Mutations in a nanobody designed against ribosomal protein bL17

The target is large ribosomal subunit protein bL17 from Methylobacterium radiotolerans.

Target sequence: MRHAYRGRRFNRTAEHRKAMFANMSAALIKHEQIITTLPKAKDLRPVVEKLITLGRIDSVHTRRLAMAQLRDADMVKKLFTVLGPRYKGRPGGYCRIMKAGFRQGDNAPLAVIEFVDRDVDARGKDSGPSQVADAA

Starting nanobody, numbered sequentially along its chain: QVQLVESGGGLVQAGGSLRLSCAASGSTSGIIGMGWYRQAPGKQRELVAAIASSGYTLYGDFVKGRFTISRGNAKNTVYLQMNSLSVEDTAVYYCAALGPGRGGTIKIYWGQGTQVTVSS

Structure prediction before any mutation:
Amino acid sequence: MRHAYRGRRFNRTAEHRKAMFANMSAALIKHEQIITTLPKAKDLRPVVEKLITLGRIDSVHTRRLAMAQLRDADMVKKLFTVLGPRYKGRPGGYCRIMKAGFRQGDNAPLAVIEFVDRDVDARGKDSGPSQVADAA
Amino acid sequence: QVQLVESGGGLVQAGGSLRLSCAASGSTSGIIGMGWYRQAPGKQRELVAAIASSGYTLYGDFVKGRFTISRGNAKNTVYLQMNSLSVEDTAVYYCAALGPGRGGTIKIYWGQGTQVTVSS
Repeated sequence: MRHAYRGRRFNRTAEHRKAMFANMSAALIKHEQIITTLPKAKDLRPVVEKLITLGRIDSVHTRRLAMAQLRDADMVKKLFTVLGPRYKGRPGGYCRIMKAGFRQGDNAPLAVIEFVDRDVDARGKDSGPSQVADAA
Repeated sequence: QVQLVESGGGLVQAGGSLRLSCAASGSTSGIIGMGWYRQAPGKQRELVAAIASSGYTLYGDFVKGRFTISRGNAKNTVYLQMNSLSVEDTAVYYCAALGPGRGGTIKIYWGQGTQVTVSS
């Protein structure tokens, strides 16, 4: 009788998704505007908005929580030193999603997710586009 | 009104390379991203690559590191370097630009497409 590996697949699927959102969150923090699919943008928004909420209150505890999600020390630094202060007076709604639909029959419509009041000068000035590669 | 002009398509043997280019003209100040789609006969148009004005890049899964999107020194020009081409890459390749739409939405502007044919 063959073994059932369903529990192991759950762990690998959950870790895969967590790594994807860590990478996408770091990319959004770095560039302040990214292109992805609409479903991924919708799923990313609450993740990043929780990160901004953490960034508004700079402490050892909040930095540890943000590091666990982002897995990127440089972007944790930007989160707390730039983004948190920028949005401290805003009660929520730090990101917006703009749907960029291909005509009918598009199986993965594109979307743009960006920070409201974003820094337009953050356009990848620290070199190179994101290395995040996504499944379509 | 955004106009897109593609170039660089053609016939190439399997394993070969092509470089596509696309220049946007007209009302380009609102473009927030550009990219490439492709459509093979009988298939839906699919994303190949996109690059945001922020510099962020996105690729379709089938690319698997073979293609690279980049921006040119001239604003509103993008390139697609396609390496290790196979017969399955045969399609019409369309340049696309993401510009302002009605009510805060994004509109996709399309080029007329350039044929890429990969022979075995």

All structures and binding effects described here are predicted by computation, and none has been measured in a laboratory.

The first candidate carries I106A in the nanobody's CDR3 loop, where Ile106 rests against target Met98 and Ala100 and shares a backbone hydrogen bond with Lys99. By the model, it is about as likely to bind as the starting design, which remains the running best. Alanine only grazes target Met98 and Lys99, but in the shifted pose binder Ile32 reaches Met98, which may offset the loss.

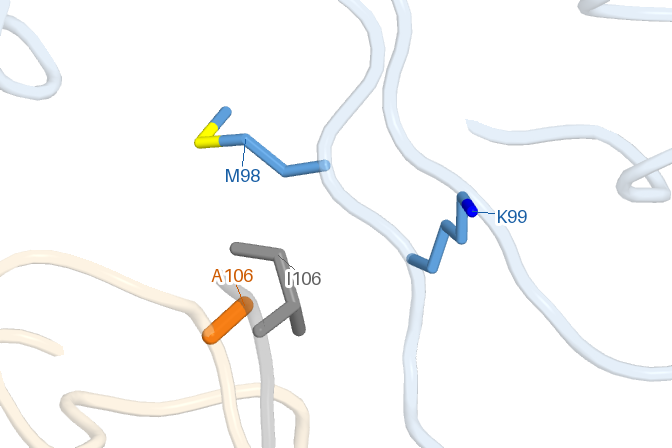
I106A, with the old binder overlaid on the new pose, the old side chain in gray, the new one in orange, and target Met98 and Lys99 in blue. The close-ups each come from a single predicted structure, whose polar contacts are dashed; the description keeps to bonds found in a majority of the models.

Y56W enlarges a CDR2 tyrosine that lies against target Ala27, His31, Ile34 and Ile35. The predicted chance of binding hardly moves, and tyrosine stays. Tryptophan keeps the contacts with Ala27 and Ile34 and hydrogen-bonds to the Ile35 backbone, while binder Ser53 and Ser54 lose bonds to target Gln33. Gains and losses appear to cancel.

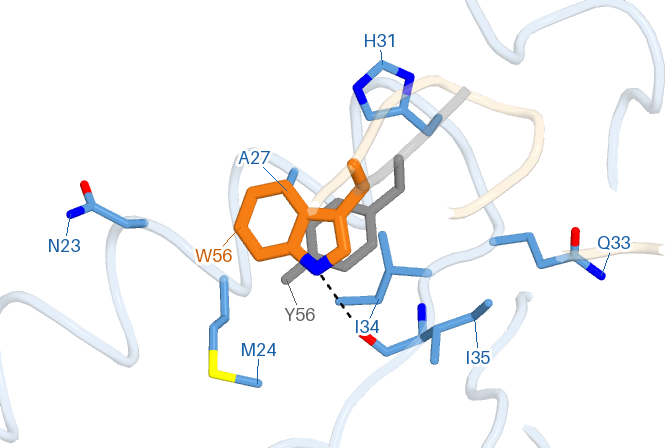
Y56W among target residues including Ala27, His31, Ile34 and Ile35.

I108T replaces a CDR3 isoleucine that touches target Ala100. The model finds this candidate more likely to bind, and it becomes the running best. Threonine only brushes target Ala100 and Gly101, but binder Ala50 now meets target Ile35, and the backbone of binder Ser54 bonds to target Gln33. A smaller side chain may let the rest of the nanobody settle more favorably.

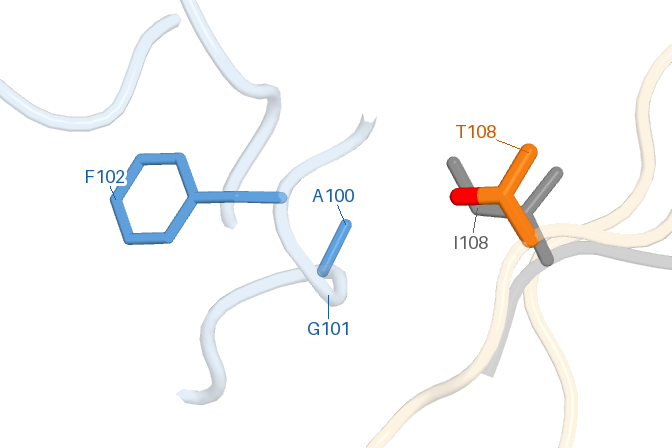
I108T beside target Ala100, Gly101 and Phe102.

S54H alters a CDR2 serine that sits against target Gln33 and hydrogen-bonds with it. Binding is predicted to be about as likely as before, so the mutation is not kept. Histidine preserves the bond to the Gln33 backbone, bonds to target His31 and Ser127, and touches Ile34 and Arg123. Binder Tyr56, however, leaves target His31 and Ile35, perhaps cancelling the benefit.

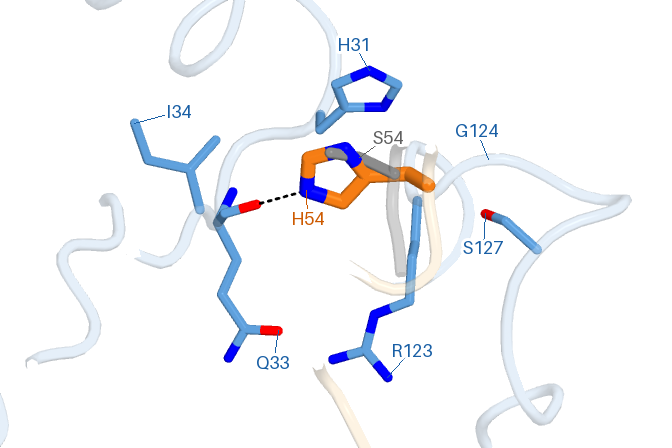
S54H near target His31, Gln33, Ile34, Arg123 and Ser127, with the old binder overlaid on the new pose.

S54N puts an amide in place of the same serine at target Gln33. This candidate is less likely to bind, by the model, and is dropped. Asparagine bonds to target His31, while binder Tyr56 parts from target Ala27 and His31. Unlike serine and histidine, it makes no bond to the Gln33 backbone, which may account for the difference.

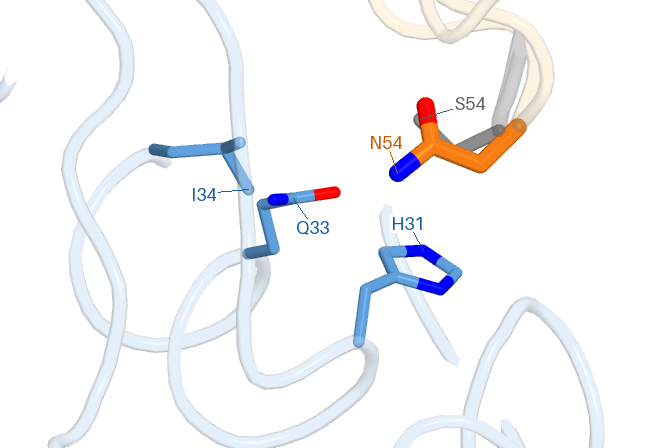
S54N near target His31, Gln33 and Ile34, with the old binder overlaid on the new pose.

G104D introduces an acid at a CDR3 glycine that has no lasting contact with the target. The modelled likelihood of binding rises, and the running best becomes I108T+G104D. The aspartate makes no lasting contact either, so the contacts do not explain the gain.

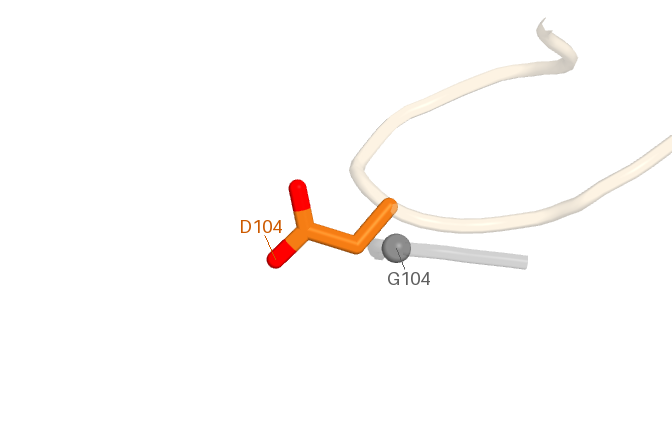
G104D, with no target residue near enough to be drawn.

L98A shortens a CDR3 leucine that leans on target Leu110. The model rates the result more likely to bind, making I108T+G104D+L98A the running best. Alanine lies against target Ala100 instead, and the nanobody's framework residues Gln44 and Arg45 reach target Gly105 and Gln104, respectively. Removing bulk plausibly lets this target loop fit better against the nanobody.

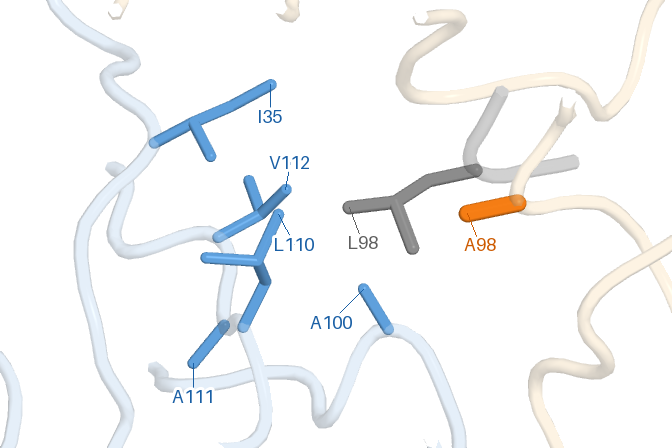
L98A with target Ile35, Ala100, Leu110, Ala111 and Val112.

A52E changes a CDR2 alanine in contact with target Ile35. Binding becomes far less likely in the prediction, and alanine is retained. The model cannot place this nanobody on the target with confidence, so new contacts cannot be assigned. A long, charged side chain probably fits poorly where a methyl group met a hydrophobic surface.

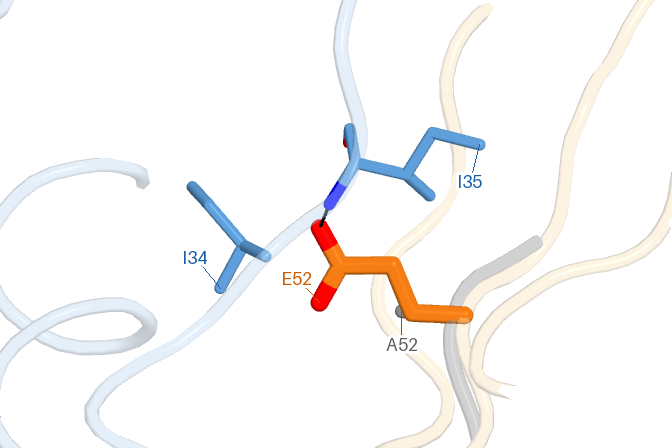
A52E near target Ile34 and Ile35, with the old binder overlaid on the new pose.

A98N makes the binder alanine at target Ala100 larger and polar. By the model, this candidate is much less likely to bind, and it is set aside. Asparagine still touches Ala100 and even bonds to its backbone, but the framework contacts gained with L98A disappear. The local bond seems a poor trade for the fit that a small residue allows.

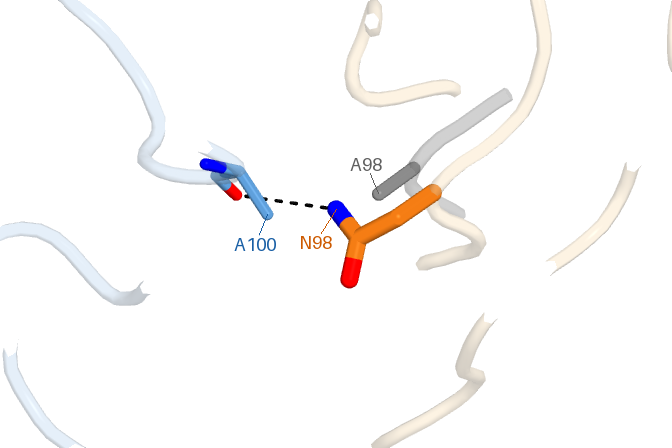
A98N beside target Ala100.

I32Y places an aromatic ring in CDR1, where isoleucine spans target Met98 and Val112. The predicted chance of binding falls sharply, leaving the running best unchanged. Tyrosine holds Met98 but loses Val112 as the pose moves, suggesting that the ring does not fit this nonpolar patch.

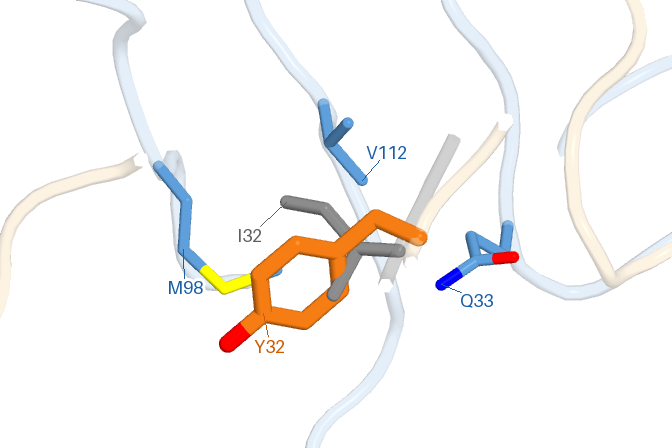
I32Y with target Gln33, Met98 and Val112.

I106A is now applied to the current running best, in which binder Ile106 lies against target Lys99. The model sees little difference in the likelihood of binding, and isoleucine stays. Alanine forms a backbone-to-backbone hydrogen bond with Lys99, although binder Thr108 loses the bond it now makes to the target Ala100 backbone. Backbone pairing needs no large side chain, which may explain the tolerance in both backgrounds.

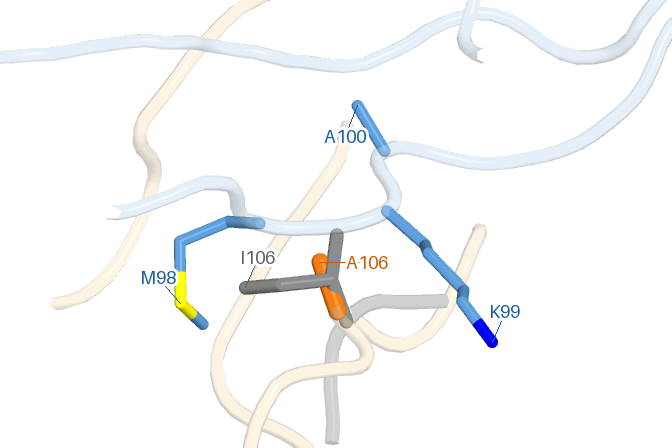
I106A beside target Met98, Lys99 and Ala100.

G30R adds a long, basic side chain at a CDR1 glycine with no stable partner on the target. The candidate is predicted to be less likely to bind and is not carried forward. Arginine finds no stable partner either. The cost may be indirect, since the pose changes and binder Ile32 slips off target Val112.

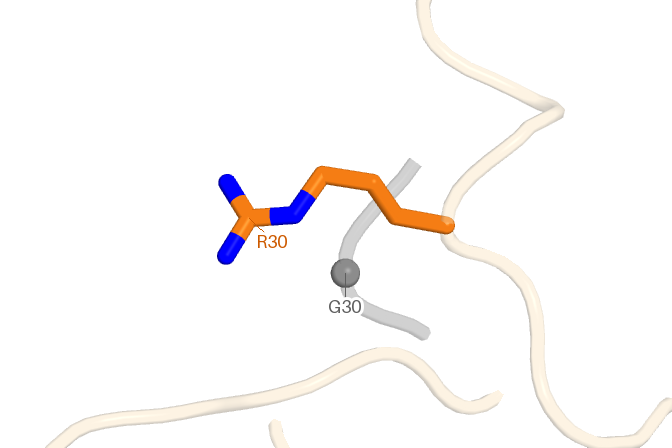
G30R, with no target residue close enough to appear.

G103E puts an acid at another CDR3 glycine that lacks a persistent target contact. Its modelled prospects of binding roughly match those of the running best, which stands. Glutamate also stays free of the target, while framework contacts rearrange. Added negative charge in this loop therefore does not seem to be enough to repeat the effect of G104D.

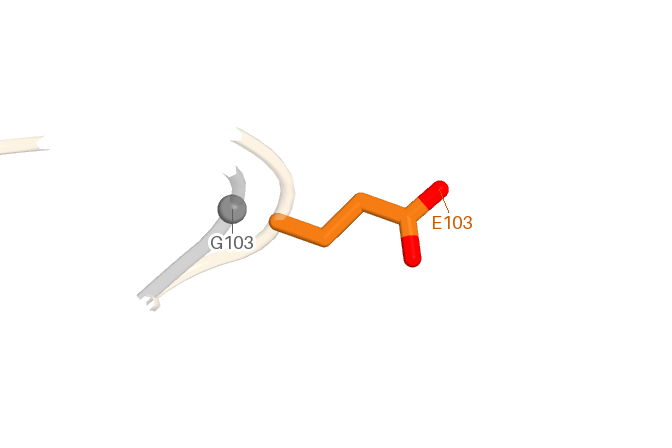
G103E, with no target residue within drawing distance.

A98F swaps the binder alanine that touches target Ala100 for a large hydrophobic ring. The model judges binding far less likely, so alanine remains. Phenylalanine only skims target Gly101, and binder Ile32 loses both target Met98 and Val112. With leucine, asparagine and phenylalanine all trailing alanine, size appears to be the main constraint here.

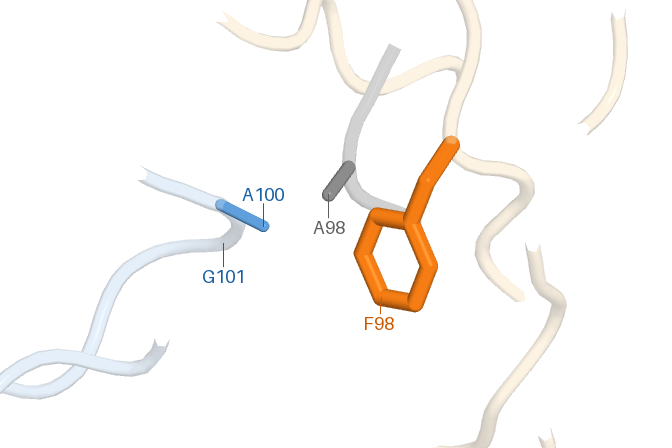
A98F beside target Ala100 and Gly101.

I32M substitutes an unbranched chain for the binder isoleucine bridging target Met98 and Val112. This candidate is much less likely to bind, according to the model, and is discarded. Like tyrosine, methionine keeps only Met98, which implies that hydrophobic character alone is insufficient.

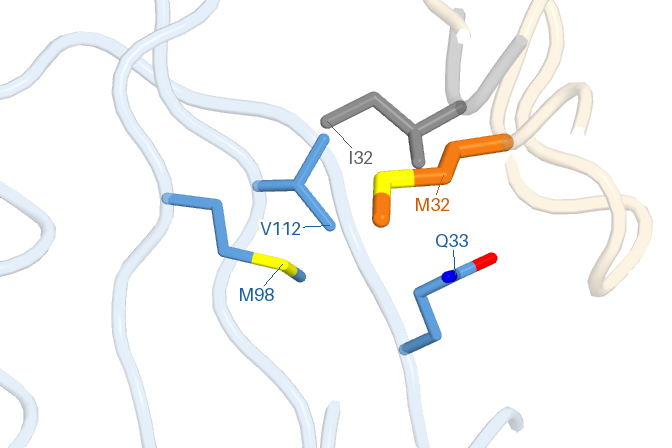
I32M with target Gln33, Met98 and Val112.

I32L moves the branch point of that same side chain at target Met98 and Val112. The predicted likelihood of binding is essentially unchanged, and the running best keeps isoleucine. Leucine touches both target residues, supporting the inference that this patch suits a compact, branched aliphatic group.

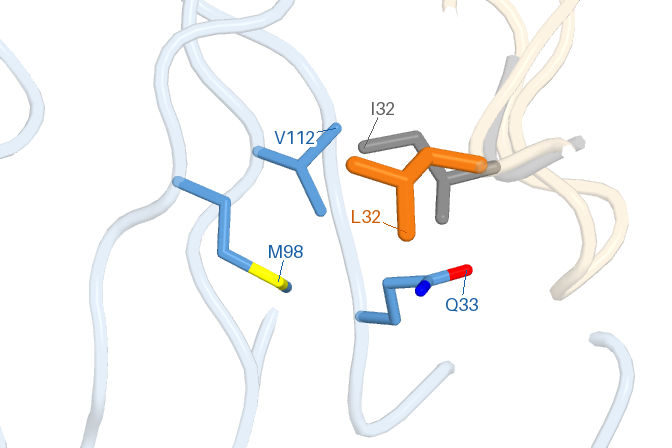
I32L with target Gln33, Met98 and Val112.

T108H replaces the CDR3 threonine that hydrogen-bonds to the backbone of target Ala100. In the model, the chance of binding drops steeply, and threonine is kept. Histidine bonds to the backbones of target Ala100 and Gly101 and also touches Phe102, yet binder Ile32 leaves target Met98 and binder Ser53 loses its backbone bonds to target Gln33 and Arg123. The larger residue probably gains local contacts at the expense of the wider fit.

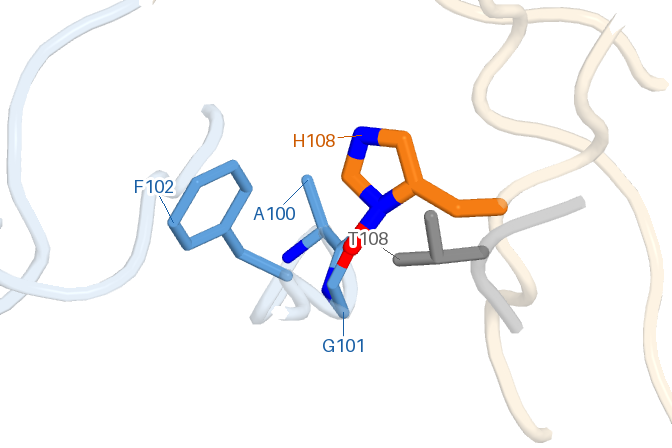
T108H beside target Ala100, Gly101 and Phe102.

L58E brings a charge to a CDR2 leucine that rests on target Ile35. The model makes this candidate far less likely to bind, and the running best is unchanged. Glutamate hydrogen-bonds to target Thr36 and forms a salt bridge with Lys40, but no longer covers Ile35. These polar contacts apparently cannot make up for the lost hydrophobic packing and the altered pose.

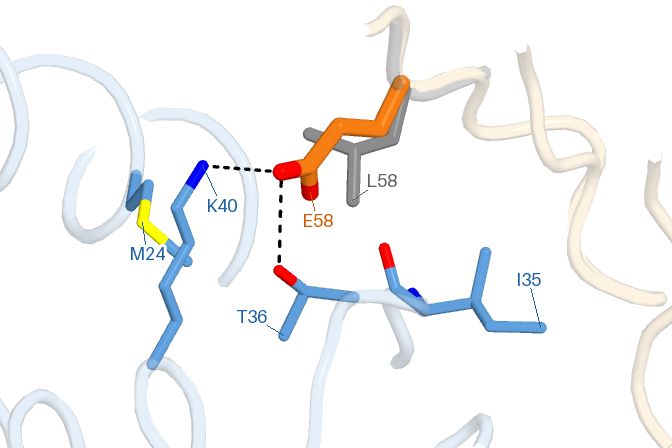
L58E near target Met24, Ile35, Thr36 and Lys40, with the old binder overlaid on the new pose.

The best design overall is L98A+G104D+T108-containing, that is, the starting nanobody with L98A+G104D+I108T. By the model, it is far more likely to bind than the starting design, and its interface is predicted with moderate confidence.

Final sequence: QVQLVESGGGLVQAGGSLRLSCAASGSTSGIIGMGWYRQAPGKQRELVAAIASSGYTLYGDFVKGRFTISRGNAKNTVYLQMNSLSVEDTAVYYCAAAGPGRGDTIKTYWGQGTQVTVSS

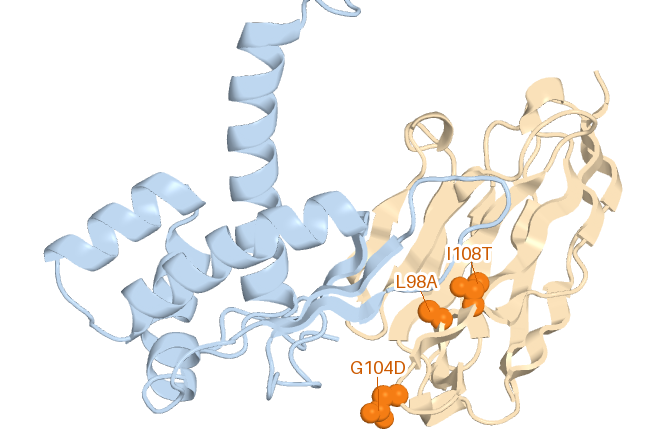
The final complex, with the target in pale blue, the binder in pale orange and the side chains that differ from the start as orange spheres.

The predictions favor a binder that covers target Ile35 with uncharged CDR2 side chains: a small Ala52, an aromatic residue at 56 and a hydrophobic Leu58. Beside them, binder Ser53 and Ser54 hydrogen-bond to target Gln33, and position 54 does best with a residue that keeps the bond to its backbone. At binder position 32, isoleucine or leucine spans target Met98 and Val112. Near target Ala100, small residues are preferred, with alanine at binder position 98 and threonine at 108, while position 106 tolerates alanine. Aspartate at binder position 104 is also favored, for reasons the contacts leave open.

The predictions disfavor glutamate at binder positions 52 and 58, tyrosine or methionine at 32, asparagine at 54, arginine at 30, and bulkier residues at 98 and 108. Against this target, they tend to reward keeping the hydrophobic contacts and overall fit more than adding a local hydrogen bond or salt bridge.